The target was a Maf-like protein from commelinids.

Target sequence: MAAAPIPASPQPFKLILGSSSVARKHILTEMGLEFEVRTADIDEKSIRRENPDELVTVLAEAKADAIMSRLNISDYQKEGDRPTLLITSDIVVVHEGIIREKPTTKEEARQFLKGYSGSHVSTVGSVVVTNLTTGKRLGSLDKAEVYFHDIPDEVIENLIDEGVVFRVAGGLLLEHPLTLPFVEAVVGSSDSVMGISKDLANKLIQEALSV

Starting minibinder sequence: MIKVKVYFYDENGELFVYAKYPFDFFQLALDPDIDEEKISKMSKEEMKEKLQKLQDYYNSKGDGITLKLELIEE

Backbone model:
């Protein structure tokens, strides 16, 4: 059962998005939310876990902690003020059980993209909501799977030559005009693949507002 | 909100994929030289010209798929 929609206006809470991701900003805007943005500025590479679920959870929590360390929390606990929520997240691409980061060479990108052809990947994400007013913190995994038709070698080489694939985890940009025609199916939400599920964000926000 | 309808047609001219994205999301994902400030200053005419250039660019790749991009306002 899906959580109830958040009222469009007036919003009964203040929201901070702990991400500079364009996709995540857009997703929250489409939900009708008002929010401000703060970057976490953590060393994500220093945080390593073999289990993708654990990795994205730890990273989302680390982002929240880093942002909170730069805030004066007492400013968010004033009587009569709307509660303030902080939403953070992380996402990785997993193929054949292996976390796929940004490819660093053409050969690596080719290996990734050939591996996706006629196959599938998982996106494993996390969404963490911290109520700065009460101290309550909730989190959940945000998973999807992307299935691909056969991707012609020529298309793979064109993606590599263009270079966008080197800027994204797993070399996978779902909405790319050279990639999207070869997406056979998404199991889960395409919002999850792009950065954060609307339904999950809505659910966690509502739960974080509950005492 | 200004959005882009994205259509893909096969070699027979039949539509096989349809998608719709916000203009700014679509542009920021694809163009490393554009940012939110530059987008906020674009006229609709400039947006249409940008989409036409993207459409022509991707169609030049010769993969047997025809891309059509249409600017819409909701």
């Amino acid at each position: 059962m899906a959580a109830a929609p958040i009222p469009a206006s007036p919003q009964p809470f203040k929201l901070i998005l702990g991400s500079s991701s364009v996709a995540r900003k857009h997703i929250l805007t489409e939900m009708g939310l008002e929010f401000e943005v703060r970057t976490a500025d953590i060393d994500e590479k220093s945080i390593r876990r073999e289990n993708p679920d654990e990795l994205v959870t730890v990273l989302a929590e680390a982002k929240a902690d880093a942002i909170m360390s730069r805030l004066n929390i007492s400013d968010y606990q004033k009587e009569g003020d709307r509660p303030t929520l902080l939403i953070t997240s992380d996402i990785v691409v997993v193929h054949e059980g292996i976390i796929r980061e940004k490819p660093t060479t053409k050969e690596e990108a080719r290996q990734f993209l050939k591996g996706y052809s006629g196959s599938h990947v998982s996106t494993v994400g996390s969404v963490v909501v911290t109520n700065l007013t009460t101290g309550k913190r909730l989190g959940s995994l945000d998973k999807a799977e992307v299935y691909f038709h056969d991707i012609p070698d020529e298309v793979i080489e064109n993606l590599i030559d263009e270079g966008v694939v080197f800027r994204v985890a797993g070399g996978l940009l779902l909405e790319h005009p050279l990639t999207l025609p070869f997406v056979e199916a998404v199991v889960g939400s395409s919002d999850s693949v792009m950065g954060i599920s609307k339904d999950l964000a809505n659910k966690l926000i509502q739960e974080a507002l509950s005492v | 909100m200004i959005k882009v309808k994205v259509y893909f047609y096969d070699e027979n001219g039949e539509l096989f994929v349809y998608a719709k994205y916000p203009f700014d999301f679509f542009q920021l994902a694809l163009d490393p030289d554009i940012d939110e400030e530059k987008i906020s200053k674009m006229s609709k005419e400039e947006m249409k010209e940008k989409l036409q250039k993207l459409q022509d660019y991707y169609n030049s790749k010769g993969d047997g798929i025809t891309l059509k991009l249409e600017l819409i306002e909701e």

All the structures and binding effects that follow were predicted by computation, and none was measured in an experiment.

We begin on the binder's first strand, with phenylalanine 8 to isoleucine. Phe8 rested against the target's Pro177, Leu180 and Pro181. This mutant's predicted grip on the target was looser than before, and the starting design remained the current lead. No reliable bound arrangement emerged, so there were no new contacts to inspect. Isoleucine is hydrophobic too, but it is smaller and branches near the backbone, and it probably could not cover that patch as the flat ring had.

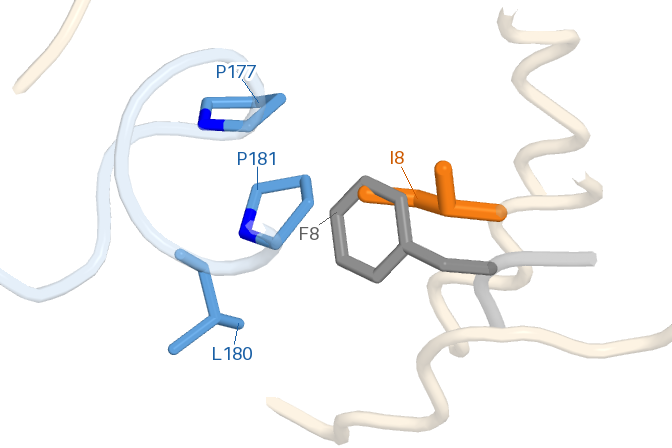
Phenylalanine 8 to isoleucine, with the old side chain in gray, the new one in orange, and the target's Pro177, Leu180 and Pro181 in blue. Dashes in these pictures mark polar contacts in a single prediction; the description keeps to bonds found in a majority of the models.

In the binder's first helix came alanine 29 to leucine. Ala29 only grazed the target's Val164, Arg167 and Leu173. The direction of predicted binding was upward, and this mutant became the current lead. Leu29 settled against the target's Leu173 and Glu175, which suggested that the longer nonpolar side chain filled space a methyl group had left open.

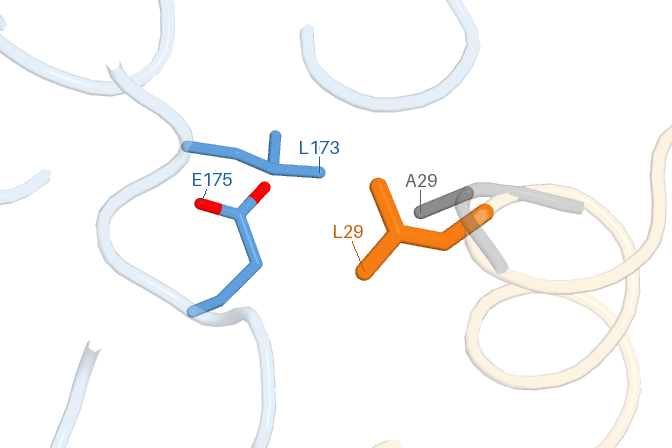
Alanine 29 to leucine, beside the target's Leu173 and Glu175.

The next replacement, leucine 29 to lysine, changed that same side chain lying against the target's Leu173 and Glu175. Where it was made, the binder's computed affinity fell sharply, so leucine stayed. The mutant could not be placed on the target with confidence. Lysine might have paired with the glutamate, but the cost of bringing a charge into a partly nonpolar contact probably outweighed any such benefit.

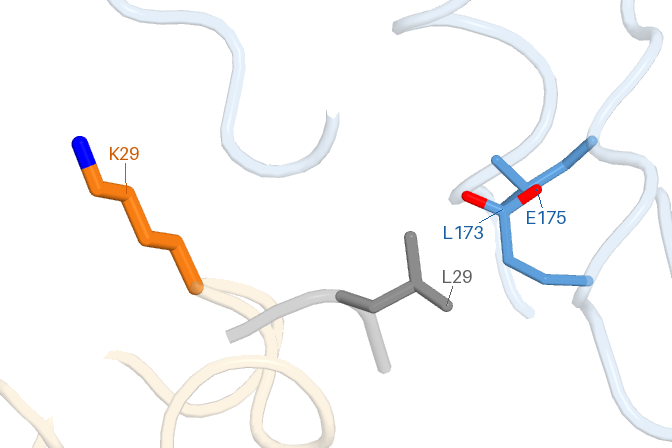
Leucine 29 to lysine, laid onto the earlier design's pose, with the target's Leu173 and Glu175.

Now consider tyrosine 58 to aspartate, in the binder's third helix. Tyr58 hydrogen-bonded to the target's Glu162 and lay against that residue, His176, Pro177 and Leu178. Modelled binding was greatly diminished by the replacement, and the current lead was kept. There was no dependable complex to examine. Aspartate lacks the ring and would bring a negative charge toward Glu162, and either could have accounted for the loss.

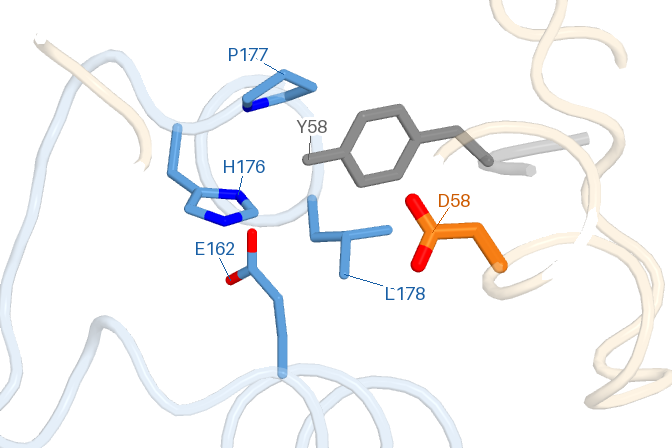
Tyrosine 58 to aspartate, with the target's Glu162, His176, Pro177 and Leu178.

Proline 32 to aspartate changed a binder loop residue that just brushed the target's Arg167. The prediction was a better binder, and it became the current lead, carrying Leu29 with it. Asp32 still made only glancing contact with Arg167. Elsewhere, the binder's Met1 gained contact with the target's Thr29, and its Tyr21 with the target's Met194, while binder residues Phe26, Leu28 and Leu29 drew away from the target's Pro177, Val22 and Leu173, respectively. Attraction to the arginine or a more flexible loop may have helped, but the contacts gave no clear explanation.

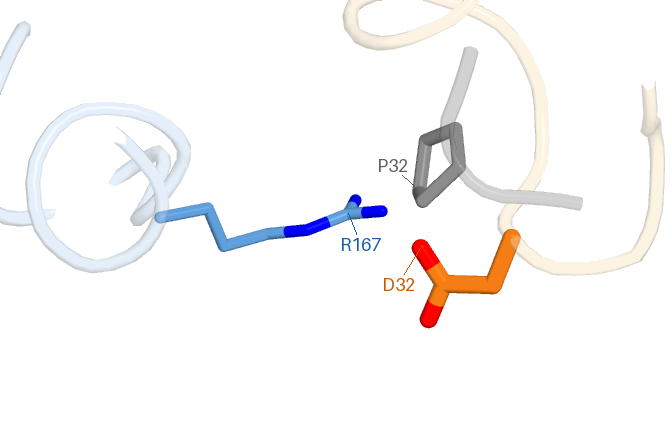
Proline 32 to aspartate, near the target's Arg167.

On the binder's second strand, proline 22 to leucine replaced a residue that leaned on the target's His26. The mutant's expected grip was far looser than before, and Pro22 was retained. No trustworthy binding geometry was found. Leucine may have been too bulky for the space beside the target's helix, or may have disturbed the binder's backbone just ahead of its own first helix.

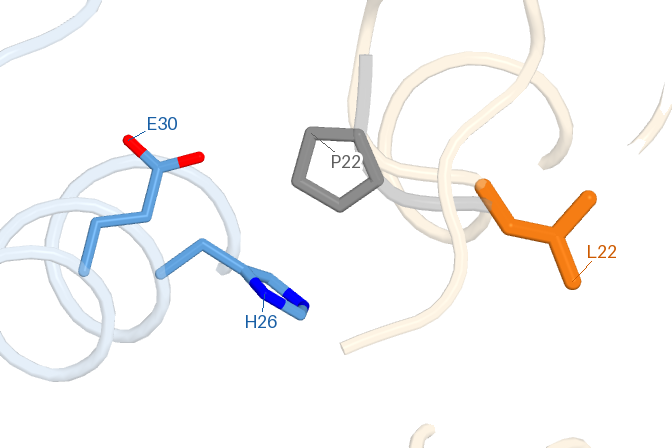
Proline 22 to leucine, laid onto the earlier design's pose, with the target's His26 and Glu30.

Phenylalanine 8 to tryptophan returned to the binder ring that covered the target's Pro177, Leu180 and Pro181. Predicted binding moved downward, leaving the current lead in place. Trp8 touched both prolines and hydrogen-bonded to the backbone of Pro177, but no longer lay against Leu180. The binder's Val6 and Val17 picked up the target's Leu180 and Pro181, respectively, while its Leu28 and Ile65 lost the target's Leu173 and Phe182. The larger ring seemed to shift the surrounding fit at a cost the hydrogen bond did not repay.

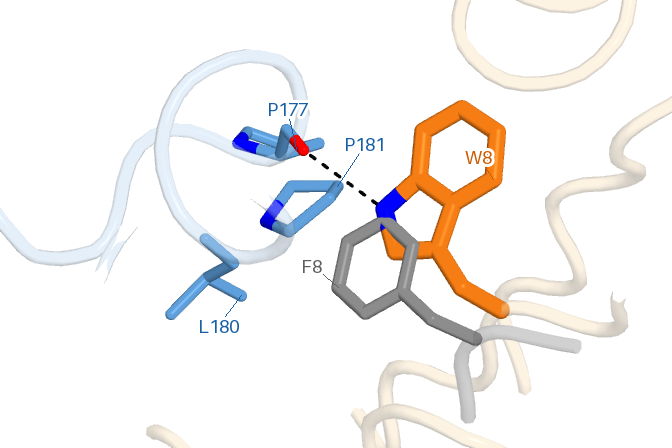
Phenylalanine 8 to tryptophan, with the target's Pro177, Leu180 and Pro181.

Tyrosine 58 to asparagine put a neutral amide where the binder's ring had met the target's Glu162, His176, Pro177 and Leu178. With this replacement, modelled affinity dropped steeply, and tyrosine stayed. The mutant's position on the target was uncertain. Since asparagine carries no charge, repulsion from Glu162 could not be the whole story at this position, and the loss of tyrosine's reach and broad surface looked the likelier cause.

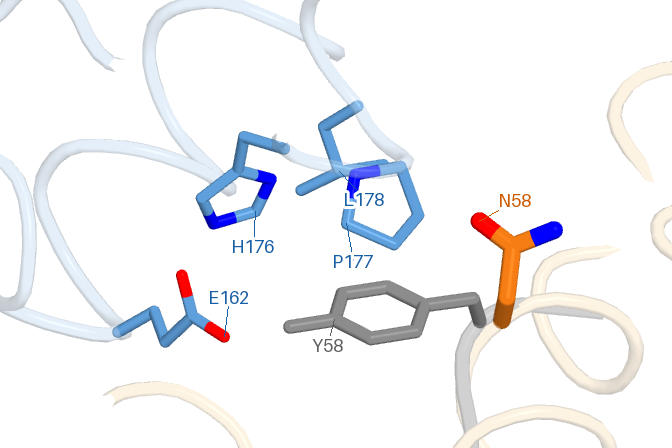
Tyrosine 58 to asparagine, laid onto the earlier design's pose, with the target's Glu162, His176, Pro177 and Leu178.

Next we examine lysine 61 to glutamine, farther along the binder's third helix, where Lys61 lay against the target's Asn158. Computed binding was diminished, and the replacement was not carried forward. Gln61 did form a hydrogen bond to Asn158, so the contacts alone did not explain the decline. An exposed hydrogen bond often gains little over bonding to water, and lysine's charge may have been useful near the target's Glu162.

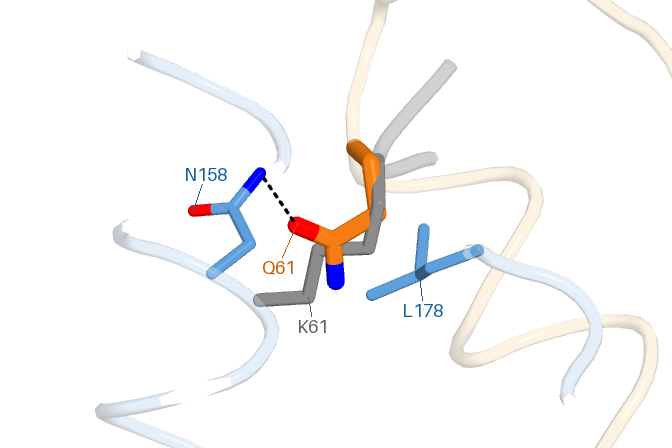
Lysine 61 to glutamine, with the target's Asn158 and Leu178.

Alanine 19 to leucine enlarged a residue on the binder's second strand that scarcely reached the target's Leu180. The result was a much worse predicted binder, and the current lead kept its alanine. No convincing bound structure was obtained. The binder's Phe8, Val17 and Tyr21 already gathered around Leu180, so there may have been no room for another large side chain.

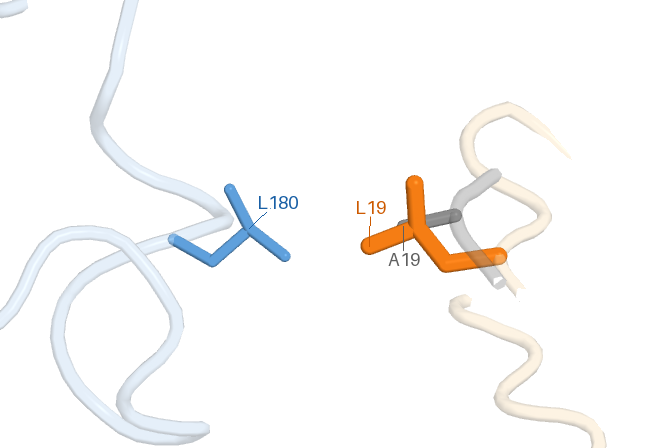
Alanine 19 to leucine, beside the target's Leu180.

Phenylalanine 25 to tyrosine added a hydroxyl in the binder's first helix. Phe25 nestled among the target's Val22, Ala23, His26, Glu175 and Met194. This mutant's modelled grip was tighter than before, and Tyr25 joined Leu29 and Asp32 in the current lead. The new ring touched the same target residues, while the binder's Lys61 lost contact with the target's Asn158. The hydroxyl may have suited the polar edge of the site, although no new contact accounted for the gain.

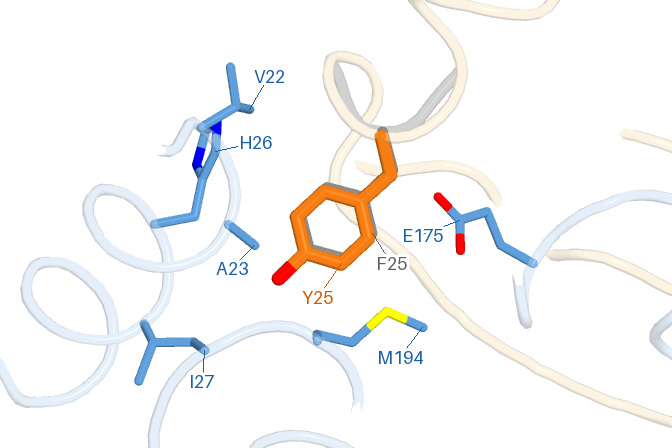
Phenylalanine 25 to tyrosine, among the target's Val22, Ala23, His26, Ile27, Glu175 and Met194.

Tyrosine 58 to serine kept a hydroxyl, on a much shorter side chain, where the binder had hydrogen-bonded to the target's Glu162 and covered its His176, Pro177 and Leu178. The direction of computed binding was steeply downward, and the current lead stood. The mutant had no well-defined placement on the target. As with aspartate and asparagine, a small polar group probably could not span the distance or replace the ring's packing.

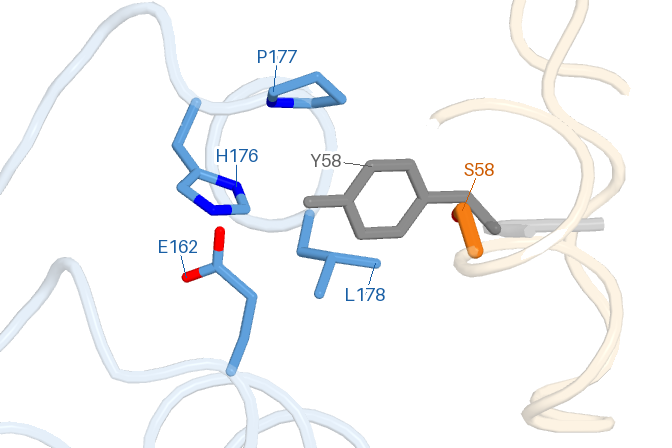
Tyrosine 58 to serine, with the target's Glu162, His176, Pro177 and Leu178.

In the loop after the binder's third helix came glycine 62 to leucine. Gly62 had no consistent contact with the target. Where this replacement was made, predicted affinity climbed a long way, and the mutant became the current lead. Leu62 reached the target's Leu178, while the binder's Met1 lost a contact with the target's Glu30. The likely benefit was the burial of more nonpolar surface, extending the patch that the binder's Tyr58 already held.

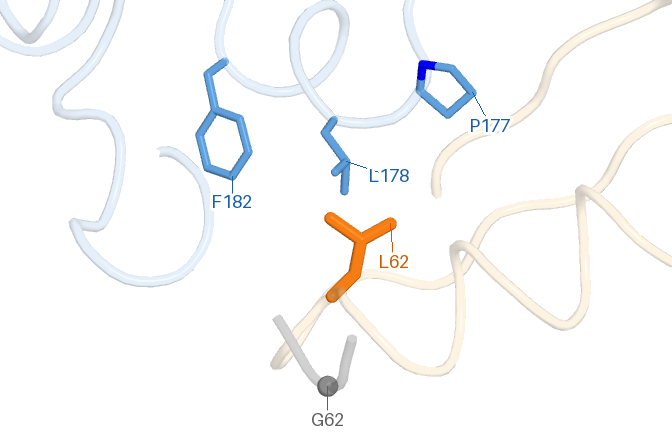
Glycine 62 to leucine, with the old binder laid onto the new pose beside the target's Pro177, Leu178 and Phe182.

Now take proline 22 to threonine, again at the binder residue resting on the target's His26. Expected binding was essentially unaffected, and the current lead kept proline. Thr22 preserved the contact with His26 and added a hydrogen bond to it. The binder's Tyr25 gained packing and a hydrogen bond with the target's Glu175, and its Leu28 met the target's Val22. Against that, the binder's Lys3 lost a salt bridge to the target's Glu30, and its Tyr21 left the target's Leu180 and Met194. These changes plausibly cancelled out. Proline thus seemed dispensable, which pointed to size or shape as leucine's problem here.

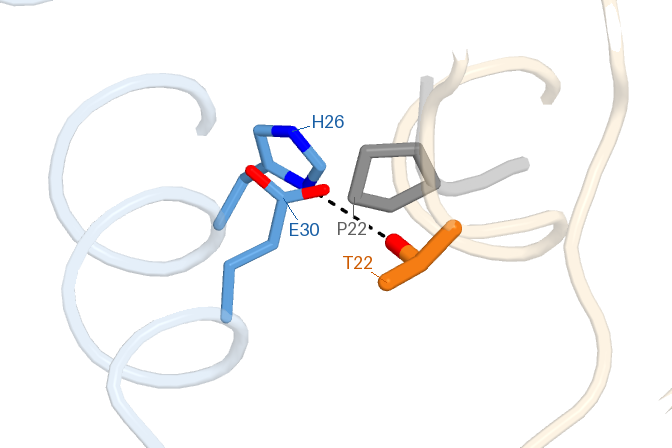
Proline 22 to threonine, with the target's His26 and Glu30.

Tyrosine 21 to phenylalanine removed a hydroxyl on the binder's second strand, where Tyr21 lay against the target's Glu175, Leu180 and Met194. The prediction was no appreciable change in binding, so tyrosine was retained. Phe21 touched the same residues, suggesting that the ring did the work and the hydroxyl added little.

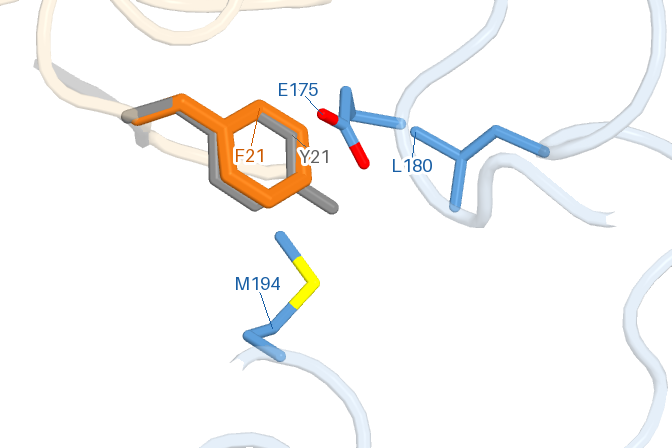
Tyrosine 21 to phenylalanine, with the target's Glu175, Leu180 and Met194.

The best design overall combined alanine 29 to leucine, proline 32 to aspartate, phenylalanine 25 to tyrosine and glycine 62 to leucine. Its predicted binding was far better than that of the starting design, and its interface was modelled with confidence.

Final sequence: MIKVKVYFYDENGELFVYAKYPFDYFQLLLDDDIDEEKISKMSKEEMKEKLQKLQDYYNSKLDGITLKLELIEE

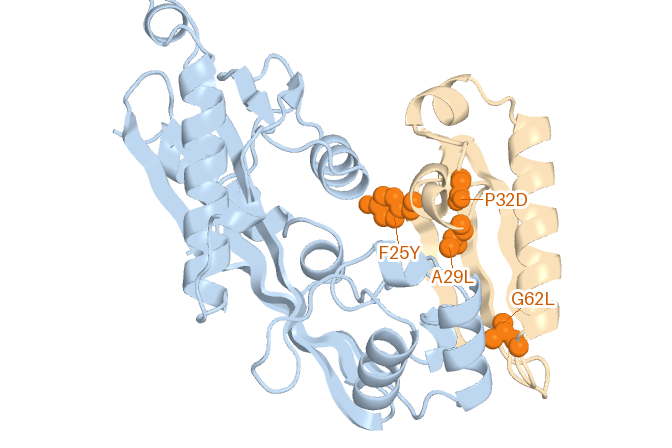
The whole final complex, with the target in pale blue, the binder in pale orange and the side chains that differ from the start as orange spheres.

So what did this target want from a binder? The predictions favored broad nonpolar coverage of the target's stretch from His176 to Phe182. Phenylalanine at binder position 8 did better there than either a smaller or a larger hydrophobic residue. Tyrosine at 58 supplied both a ring and a hydrogen bond to the target's Glu162, and leucine at 62, against the target's Leu178, brought the largest gain. Either tyrosine or phenylalanine served at binder position 21.

Against the target's helix bearing Val22 and His26, the predictions favored tyrosine at binder position 25 and a compact residue, proline or threonine, at 22. They preferred leucine at binder position 29, which in the final complex lay against the target's Val164, His176 and Pro177. For less evident reasons, they also preferred aspartate to proline at binder position 32 and lysine to glutamine at 61.

The choices to avoid in the binder, by these predictions, were small polar residues at 58, lysine at 29, and the bulk of leucine at 19 or 22. A new hydrogen bond was not enough to improve modelled binding at 8, 22 or 61, and added hydrophobic bulk was favored only where there appeared to be room for it.